Reading a nanobody interface one mutation at a time

The target is a maleylpyruvate isomerase N-terminal domain-containing protein from unclassified Streptomyces; the sequence shown may be only one domain of it.

Target sequence: MDHIDRIPLFRSEAAAFEKAVRRAYDRGDPVPSVPSCPEWTVTDLVRHLGGVHRFVAHVLRERITAPPDTADLTLPEAPDGPDALTDWFARGARELAELLSELGPDTPVWTWSVEQTSGFWLRMQLIELAVHRWDAESATGAPPPSPQASPRTP

Starting nanobody, the first working design: QVQLQESGGGLVQAGGSLRLSCAASGRTDSTNVMGWFRQAPGKEREFVAAINLLINVPYDADSVKGRFAISRDNAKNTVYLQMNSLKPEDTAVYYCAAWKWSGPRYFNPEDAYWGQGTQVTVSS

Modelled complex:
Amino acid sequence: MDHIDRIPLFRSEAAAFEKAVRRAYDRGDPVPSVPSCPEWTVTDLVRHLGGVHRFVAHVLRERITAPPDTADLTLPEAPDGPDALTDWFARGARELAELLSELGPDTPVWTWSVEQTSGFWLRMQLIELAVHRWDAESATGAPPPSPQASPRTP
Amino acid sequence: QVQLQESGGGLVQAGGSLRLSCAASGRTDSTNVMGWFRQAPGKEREFVAAINLLINVPYDADSVKGRFAISRDNAKNTVYLQMNSLKPEDTAVYYCAAWKWSGPRYFNPEDAYWGQGTQVTVSS
Repeated sequence: MDHIDRIPLFRSEAAAFEKAVRRAYDRGDPVPSVPSCPEWTVTDLVRHLGGVHRFVAHVLRERITAPPDTADLTLPEAPDGPDALTDWFARGARELAELLSELGPDTPVWTWSVEQTSGFWLRMQLIELAVHRWDAESATGAPPPSPQASPRTP
Repeated sequence: QVQLQESGGGLVQAGGSLRLSCAASGRTDSTNVMGWFRQAPGKEREFVAAINLLINVPYDADSVKGRFAISRDNAKNTVYLQMNSLKPEDTAVYYCAAWKWSGPRYFNPEDAYWGQGTQVTVSS
């Protein structure tokens, strides 16, 4: 699967994650915990993914090629409230997908891996989004699609 | 290479509040997650809260959700733990830690730098 094929998958996973998050919030009080990580709520997942997507978009827009210094980063805080937070996630994911599509896979940028390209970011973010989509679906009590049976952990 | 200095511990009545601070100095560019752990007598050290400084996202343990909040100041080398609605079971030595976020999992305290700890005692 190449870069151009992964962009629609990323958009689809973001939409599925958003749907699962809204369903979790619609079930009401208390905010559901993630069964696979009991220390996280659905709100923690949304904040995490939205923050990561904005960090990656920043690296891509600025063509950052050296490890970012946290003293130089001023990413905005996620908003409070279920609707505002979920909308914030959806906007960030959409903007990241557009940026990755425009840049293609070979733009040199910093990553924490040996592969220092925009293509690495899309592949990594697709995996992270799919994992957390599954986490959000599990929090709503909906049975997820059969998880990928890959017992190999890093 | 990174030195961490905690402050703000002390004795407080149940239901009270404390604010812990942790200032980092040295090569802080190699650490992008800061957080708090605690250890009560006879117990294992446990995670309390962390903030990922690259994405500006806080995280906290279930035992403290809604009561404790981690934040950073504008200087970016100091984090705070606001501790509200304190209970006697919150009594512990609180340790600041700093570590590098490396891939999909961002909690890896095995390679962390640690402070000396600050005592928090909550009386009933």

Every structure and every change in binding described here comes from computer prediction, not from a lab measurement. Residues are numbered sequentially along each chain.

Problem: The first step takes T31V, in CDR1 of the nanobody. T31 has no steady contact with the target. If it isn't too much trouble, could you say whether T31V is likely to hurt the interaction?

Solution: Yes, it is predicted to hurt it, and by a large margin. The model no longer settles on a reliable placement for the complex, so there are no new contacts to read. The mutation swaps a polar side chain for a greasy one of similar size, but with no contact lost, the interface doesn't explain the result. T31 stays.

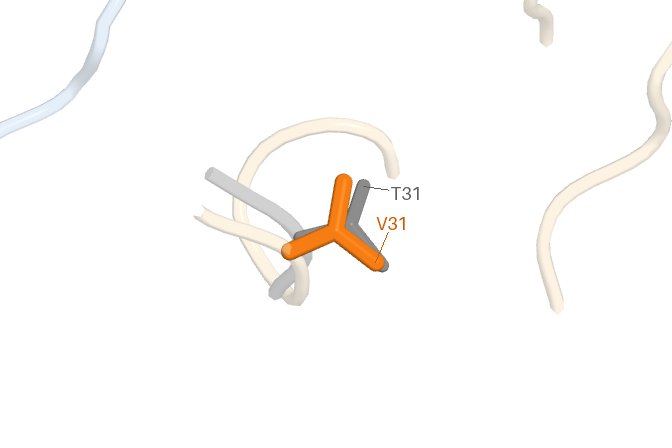
T31V laid onto the earlier design's pose, with the old side chain gray, the new one orange and target residues blue; no target residue is close enough to be drawn. Dashes in these pictures mark polar contacts in a single prediction; the text goes by what most predictions agree on, which may be fewer bonds.

Problem: The next step is I55F, in CDR2. I55 packs against the target's G51, V52 and F55, on a helix. Classify the I55F variant as affinity-enhancing, affinity-reducing or neutral toward the target.

Solution: Affinity-reducing, by prediction, and strongly so. The modelled complex loses its dependable arrangement. Phenylalanine is just as greasy as isoleucine but larger, so the likely trouble is fit rather than polarity. The working design keeps I55.

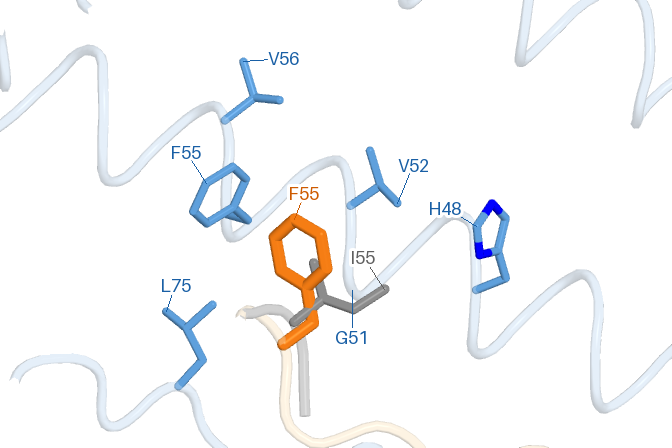
I55F laid onto the earlier design's pose, near target residues G51, V52, F55 and L75.

Problem: This step changes three neighbors in CDR3 at once: S102T + P104E + R105F. In the working design P104 packs on the target's E128, while S102 and R105 have no steady target contact. Is binding to the target predicted to be diminished in this variant?

Solution: No; it is predicted to be enhanced, by a large margin. F105 now packs on I127, E128 and V131 of a target helix, T102 makes slight contact with W112, and E104 touches nothing steadily. L54, in CDR2, also gains packing on W112. The new aromatic surface at 105 probably helps, but the three mutations came together and can't be credited separately. All three are carried forward.

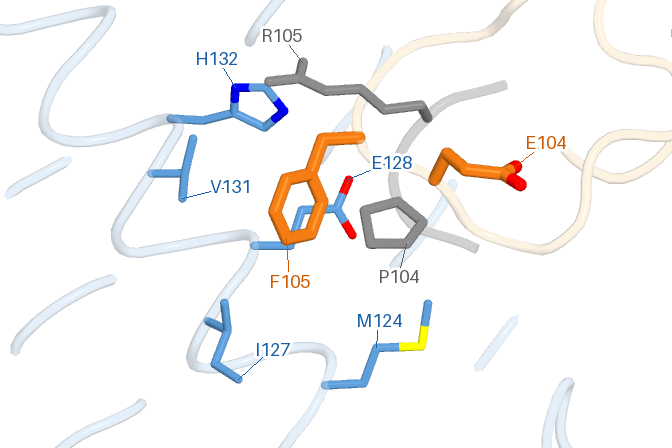
R105F and P104E, with target residues M124, I127, E128, V131 and H132.

Problem: Position 104 changes again, this time alone: E104Y. E104, a recent arrival in CDR3, has no steady contact with the target. In a hypothetical where the working design acquires E104Y, which direction would binding move?

Solution: Downward, most likely, and the predicted drop is large. The model can't place the variant with any confidence. Tyrosine trades a negative charge for a bulky ring, but E104 had no target contact to lose, so the contacts leave this result unexplained. E104 remains.

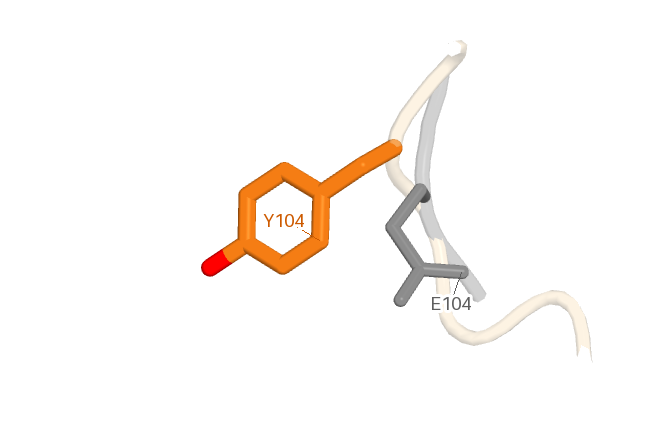
E104Y laid onto the earlier design's pose; no target residue is close enough to be drawn.

Problem: Now T102K, also in CDR3. T102 only grazes the target's W112. Is T102K tolerated without loss of predicted affinity?

Solution: No, affinity is predicted to be lost, and heavily. K102 still only grazes W112, but the whole pose shifts and the binder's L54 loses its packing on that same tryptophan. Lysine's length and charge probably disturb a spot where a small side chain sits easily. The working design keeps T102.

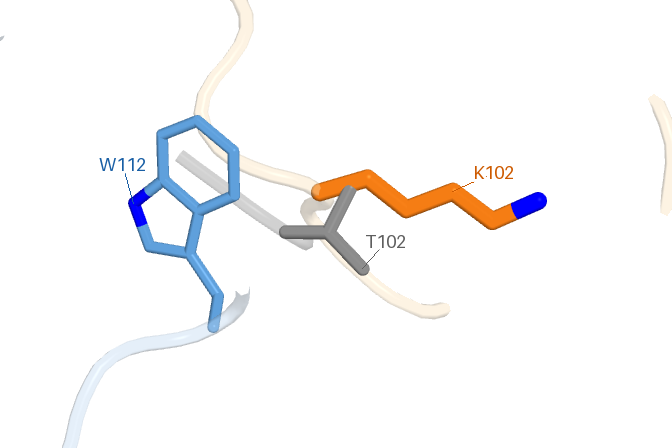
T102K beside target residue W112.

Problem: Back in CDR2, the step is V57I, which adds a single carbon. V57 packs on the target's R47. Is predicted binding impaired by V57I?

Solution: Yes, impaired, and by a large margin. I57 packs on R47 just as V57 did, so the listed contacts don't account for the loss. The extra bulk may crowd the site, but that is only a guess. V57 stays in place.

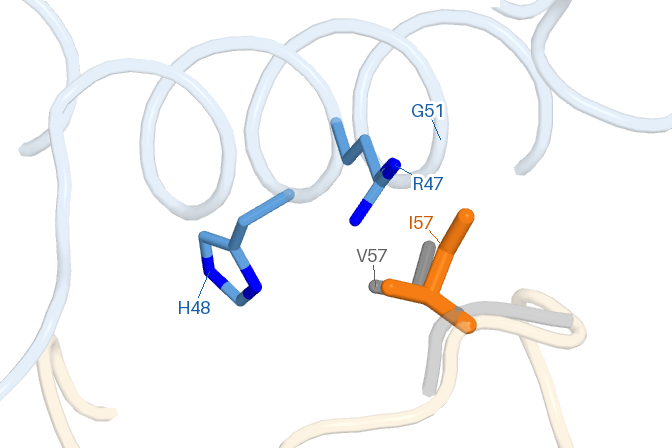
V57I, with target residues R47, H48 and G51.

Problem: F107M swaps an aromatic ring for a flexible, unbranched side chain in CDR3. F107 makes only slight contact with the target's C37. If you don't mind, could you say whether F107M is likely to hurt the interaction?

Solution: No, it should actually help, and the predicted gain is large. M107 packs on P38, W40 and H48. Around it, the binder's F37 gains packing on C37, Y59 on P38, and Y106 on H132. Methionine's flexibility probably lets it settle where a rigid ring could not. M107 joins the working design.

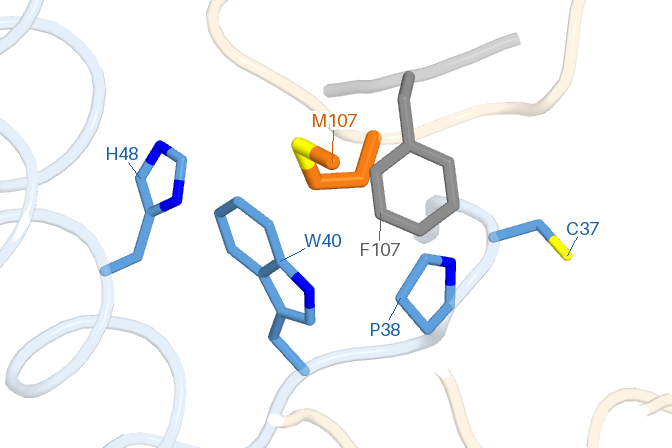
F107M, with target residues C37, P38, W40 and H48.

Problem: Y59W replaces one aromatic residue with another in CDR2. Y59 packs on the target's P38, W40 and H48, and also hydrogen-bonds to H48. Classify the Y59W variant as affinity-enhancing, affinity-reducing or neutral.

Solution: Affinity-reducing, according to the model, and severely. No trustworthy pose comes out. Tryptophan is aromatic too, but it is bulkier and lacks tyrosine's hydroxyl, so the bond to H48 is a likely casualty. Y59 is retained.

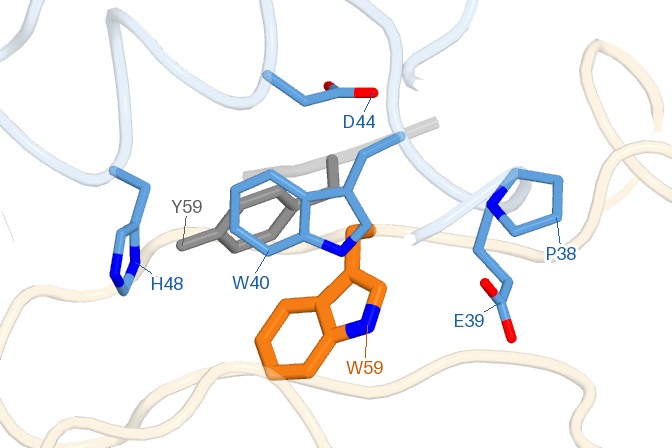
Y59W, with target residues P38, E39, W40, D44 and H48.

Problem: This step combines N56A + V57I in CDR2 with F105M in CDR3. N56's side chain hydrogen-bonds to the backbone of the target's L75, and V57 packs on R47. F105 packs on I127, E128 and V131, while its backbone hydrogen-bonds to H132. Is predicted binding diminished in this variant?

Solution: Yes, greatly diminished. The model finds no arrangement it can stand behind. Alanine can't make the side-chain hydrogen bond that N56 makes, which is one plausible cost. V57I was already harmful alone in an earlier working design, so the blame can't be divided. None of the three is kept.

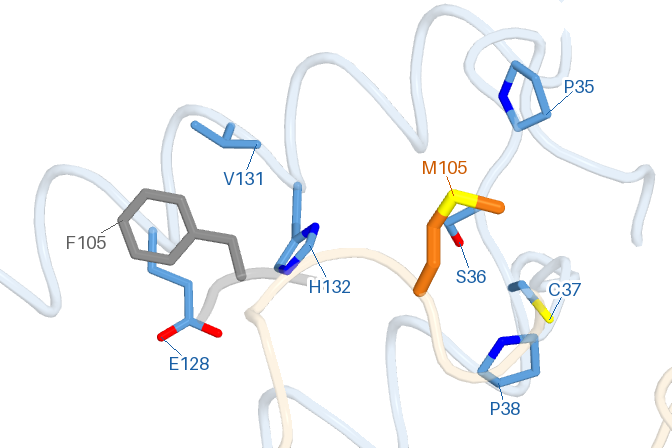
F105M laid onto the earlier design's pose, near target residues E128, V131 and H132.

Problem: F105Y adds just a hydroxyl to the ring in CDR3. F105 packs on the target's I127, E128 and V131, with its backbone hydrogen-bonded to H132. In a hypothetical where the working design acquires F105Y, which direction would binding move?

Solution: Downward, most likely, with a large predicted loss. Y105 keeps only its packing on V131. Elsewhere, F37 loses C37, Y59 loses P38, and N108 loses its side-chain hydrogen bond to C37's backbone. A polar hydroxyl is probably unwelcome beside the greasy I127 and V131. F105 stays.

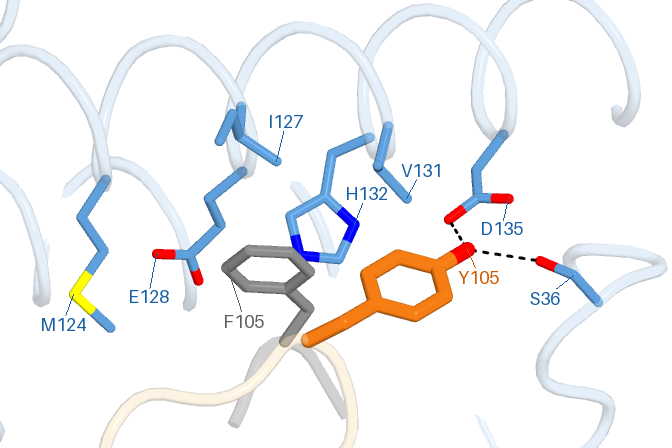
F105Y, with target residues I127, E128, V131 and H132.

Problem: Three CDR3 mutations arrive together: T102N + F105R + M107R. T102 now packs on the target's W112, F105 on I127, E128 and V131, and M107 on P38, W40 and H48. F105's backbone also bonds to H132. Is this set tolerated without loss of predicted affinity?

Solution: No, affinity is predicted to fall sharply. R107 does form a salt bridge with E39, but R105 only brushes S36 and N102 only brushes W112. The binder's F37, F47 and Y59 lose packing as well. One new charge pair probably can't repay that much lost greasy contact. The working design is unchanged.

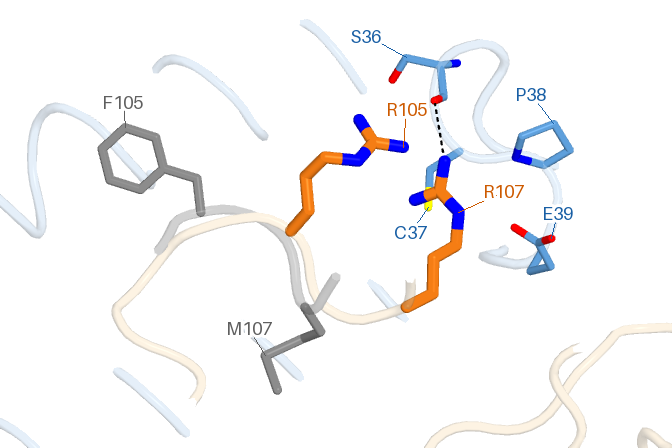
F105R and M107R, with the old binder laid onto the new pose, near target residues S36, C37, P38 and E39.

Problem: The next set is I55L in CDR2 with G103R + M107F in CDR3. I55 packs on the target's G51, V52 and F55; G103 lightly touches W112 and M124; M107 packs on P38, W40 and H48. Is predicted binding impaired by this combination?

Solution: Yes, badly impaired, with no reliable pose. Arginine at 103 puts a long, charged side chain where there was none, which may be hard to accommodate. Still, the three mutations can't be separated, and I55L may matter too. All are dropped.

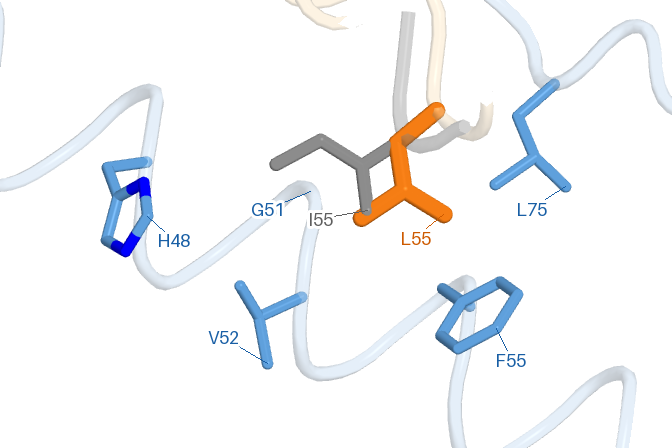
I55L laid onto the earlier design's pose, near target residues G51, V52, F55 and L75.

Problem: Y59F in CDR2 comes with G103R + N108L in CDR3. Y59 packs on the target's P38, W40 and H48 and hydrogen-bonds to H48. G103 lightly touches W112 and M124. N108 packs on C37 and hydrogen-bonds to its backbone through both its own backbone and its side chain. Could you say, if it's no bother, whether this set is likely to hurt the interaction?

Solution: Yes, it likely hurts it, and the predicted loss is large. The complex has no dependable modelled pose. Phenylalanine lacks the hydroxyl of Y59, and leucine can't replace N108's side-chain hydrogen bond, so lost polar contacts are a reasonable suspect. No single mutation can be blamed. The working design stands.

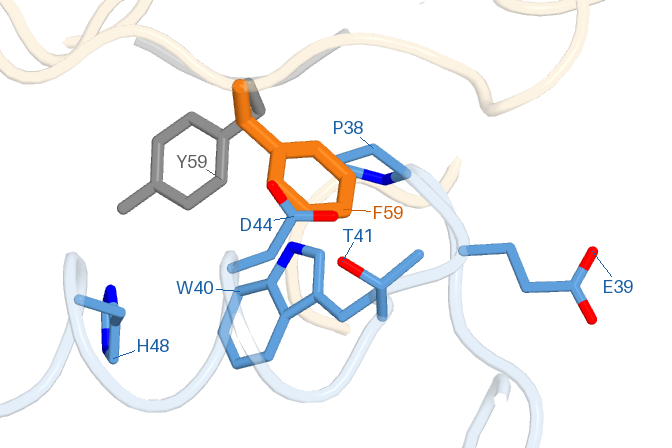
Y59F laid onto the earlier design's pose, near target residues P38, W40, D44 and H48.

Problem: T102W + F105W + N108Y adds aromatic bulk across CDR3. T102 packs on the target's W112, F105 packs on I127, E128 and V131 and bonds to H132 through its backbone, and N108 packs on C37 and bonds to its backbone. Classify this variant as affinity-enhancing, affinity-reducing or neutral.

Solution: Affinity-reducing, the prediction says, by a wide margin. The pose shifts. W102 packs on F55, W110 and W112, and W105 on V34, W40, L45 and H132, but Y108 has no steady contact. F37, L54 and Y59 lose packing. More aromatic contact is not enough here, probably because the added bulk displaces the loop. None is carried forward.

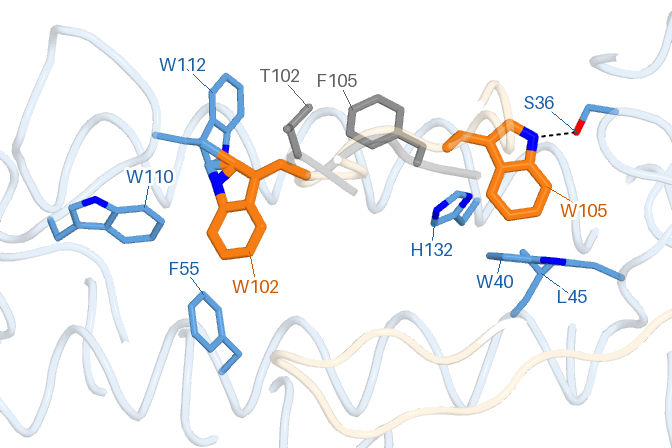
F105W and T102W, with target residues W40, L45, F55, W110, W112 and H132.

Problem: P58K, in CDR2, replaces a rigid residue with a long, positively charged one. P58 has no steady target contact. Is predicted binding diminished in the P58K variant?

Solution: No; it is predicted to be enhanced, by a clear margin. K58 forms a salt bridge with the target's E77. Some packing by F37, F47 and Y59 is lost, while F47 now packs on E39, D62 packs on T41, and F105's backbone bonds to H48. The opposite charges at 58 and 77 are the likely gain. K58 enters the working design.

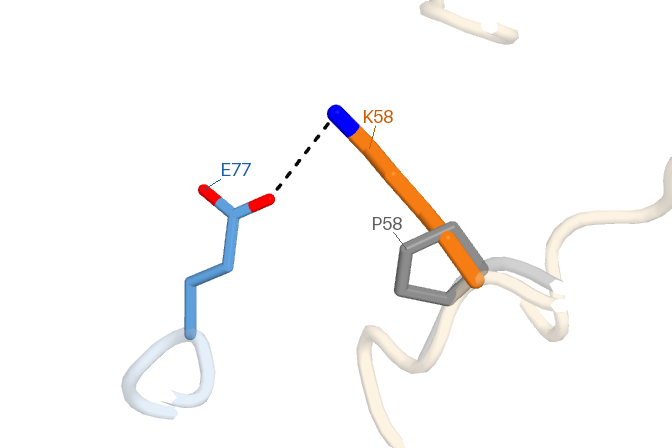
P58K with target residue E77.

Problem: I55R puts a charge in the middle of CDR2's contact surface. I55 packs on the target's G51, V52 and F55. In a hypothetical where the working design acquires I55R, which direction would binding move?

Solution: Downward, most likely, and far. The model offers no pose worth trusting. A long charged side chain is probably a poor match for the greasy surface that I55 covers. I55 is kept.

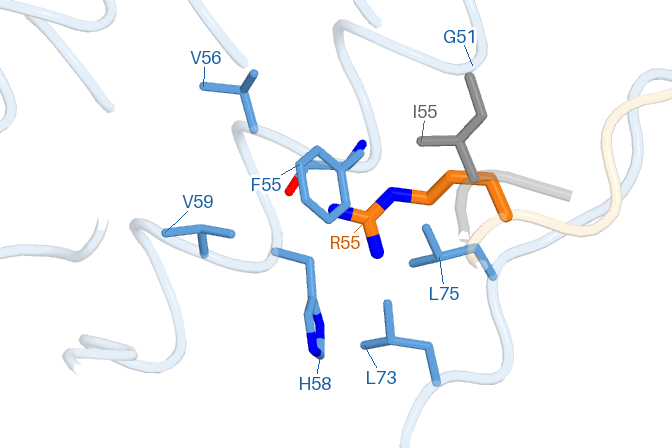
I55R laid onto the earlier design's pose, near target residues G51, F55, V59, L73 and L75.

Problem: W101T trims a large aromatic residue in CDR3 to a small polar one. W101 packs on the target's V52 and W112. Is W101T tolerated without loss of predicted affinity?

Solution: No, affinity is predicted to be lost, by a large margin, along with any confident pose. Threonine is probably too small to cover the surface that W101 covers. W101 stays.

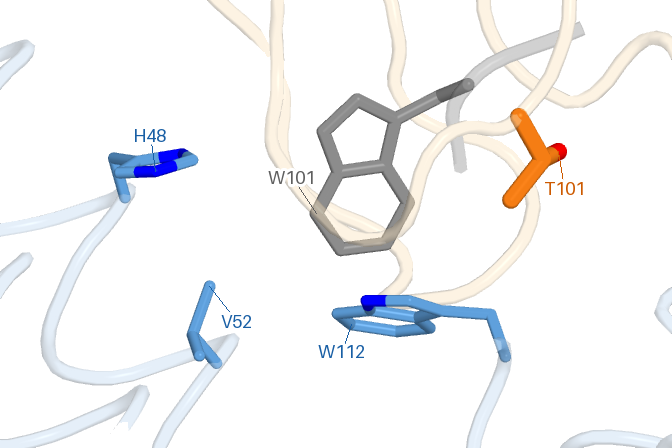
W101T, with target residues H48, V52 and W112.

The best design overall is the starting nanobody plus S102T + P104E + R105F + F107M + P58K, predicted to bind far better than the start.

Final sequence: QVQLQESGGGLVQAGGSLRLSCAASGRTDSTNVMGWFRQAPGKEREFVAAINLLINVKYDADSVKGRFAISRDNAKNTVYLQMNSLKPEDTAVYYCAAWKWTGEFYMNPEDAYWGQGTQVTVSS

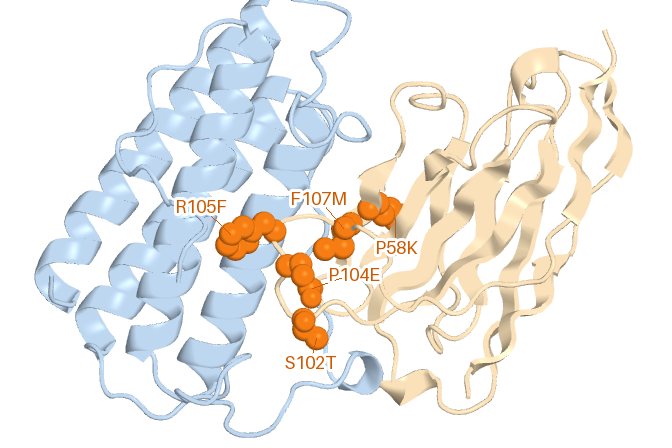
The whole final complex, target pale blue and binder pale orange, with the side chains that differ from the start as orange spheres.

What does this target want from a binder? The predictions favor greasy side chains of the right shape over its helices. At 55 that means isoleucine, against G51, V52 and F55; phenylalanine and arginine each fail there alone. At 105 it means phenylalanine, against I127, E128 and V131, since even tyrosine costs a lot. W101 covers V52 and W112, and methionine beats phenylalanine at 107, near W40.

Polar groups matter at particular points. Y59 pairs its ring with a hydrogen bond to H48, and tryptophan can't stand in for it. N56 bonds to L75's backbone, though it was changed only alongside other residues. At the edge, a positive charge at 58 suits E77.

The predictions advise against extra bulk at 57, lysine at 102 and tyrosine at 104, and against charge on the greasy surface around 55. Changes at 103 and 108 appeared only in failing combinations, so caution there is provisional. T31 is best left alone too, though its contacts don't say why.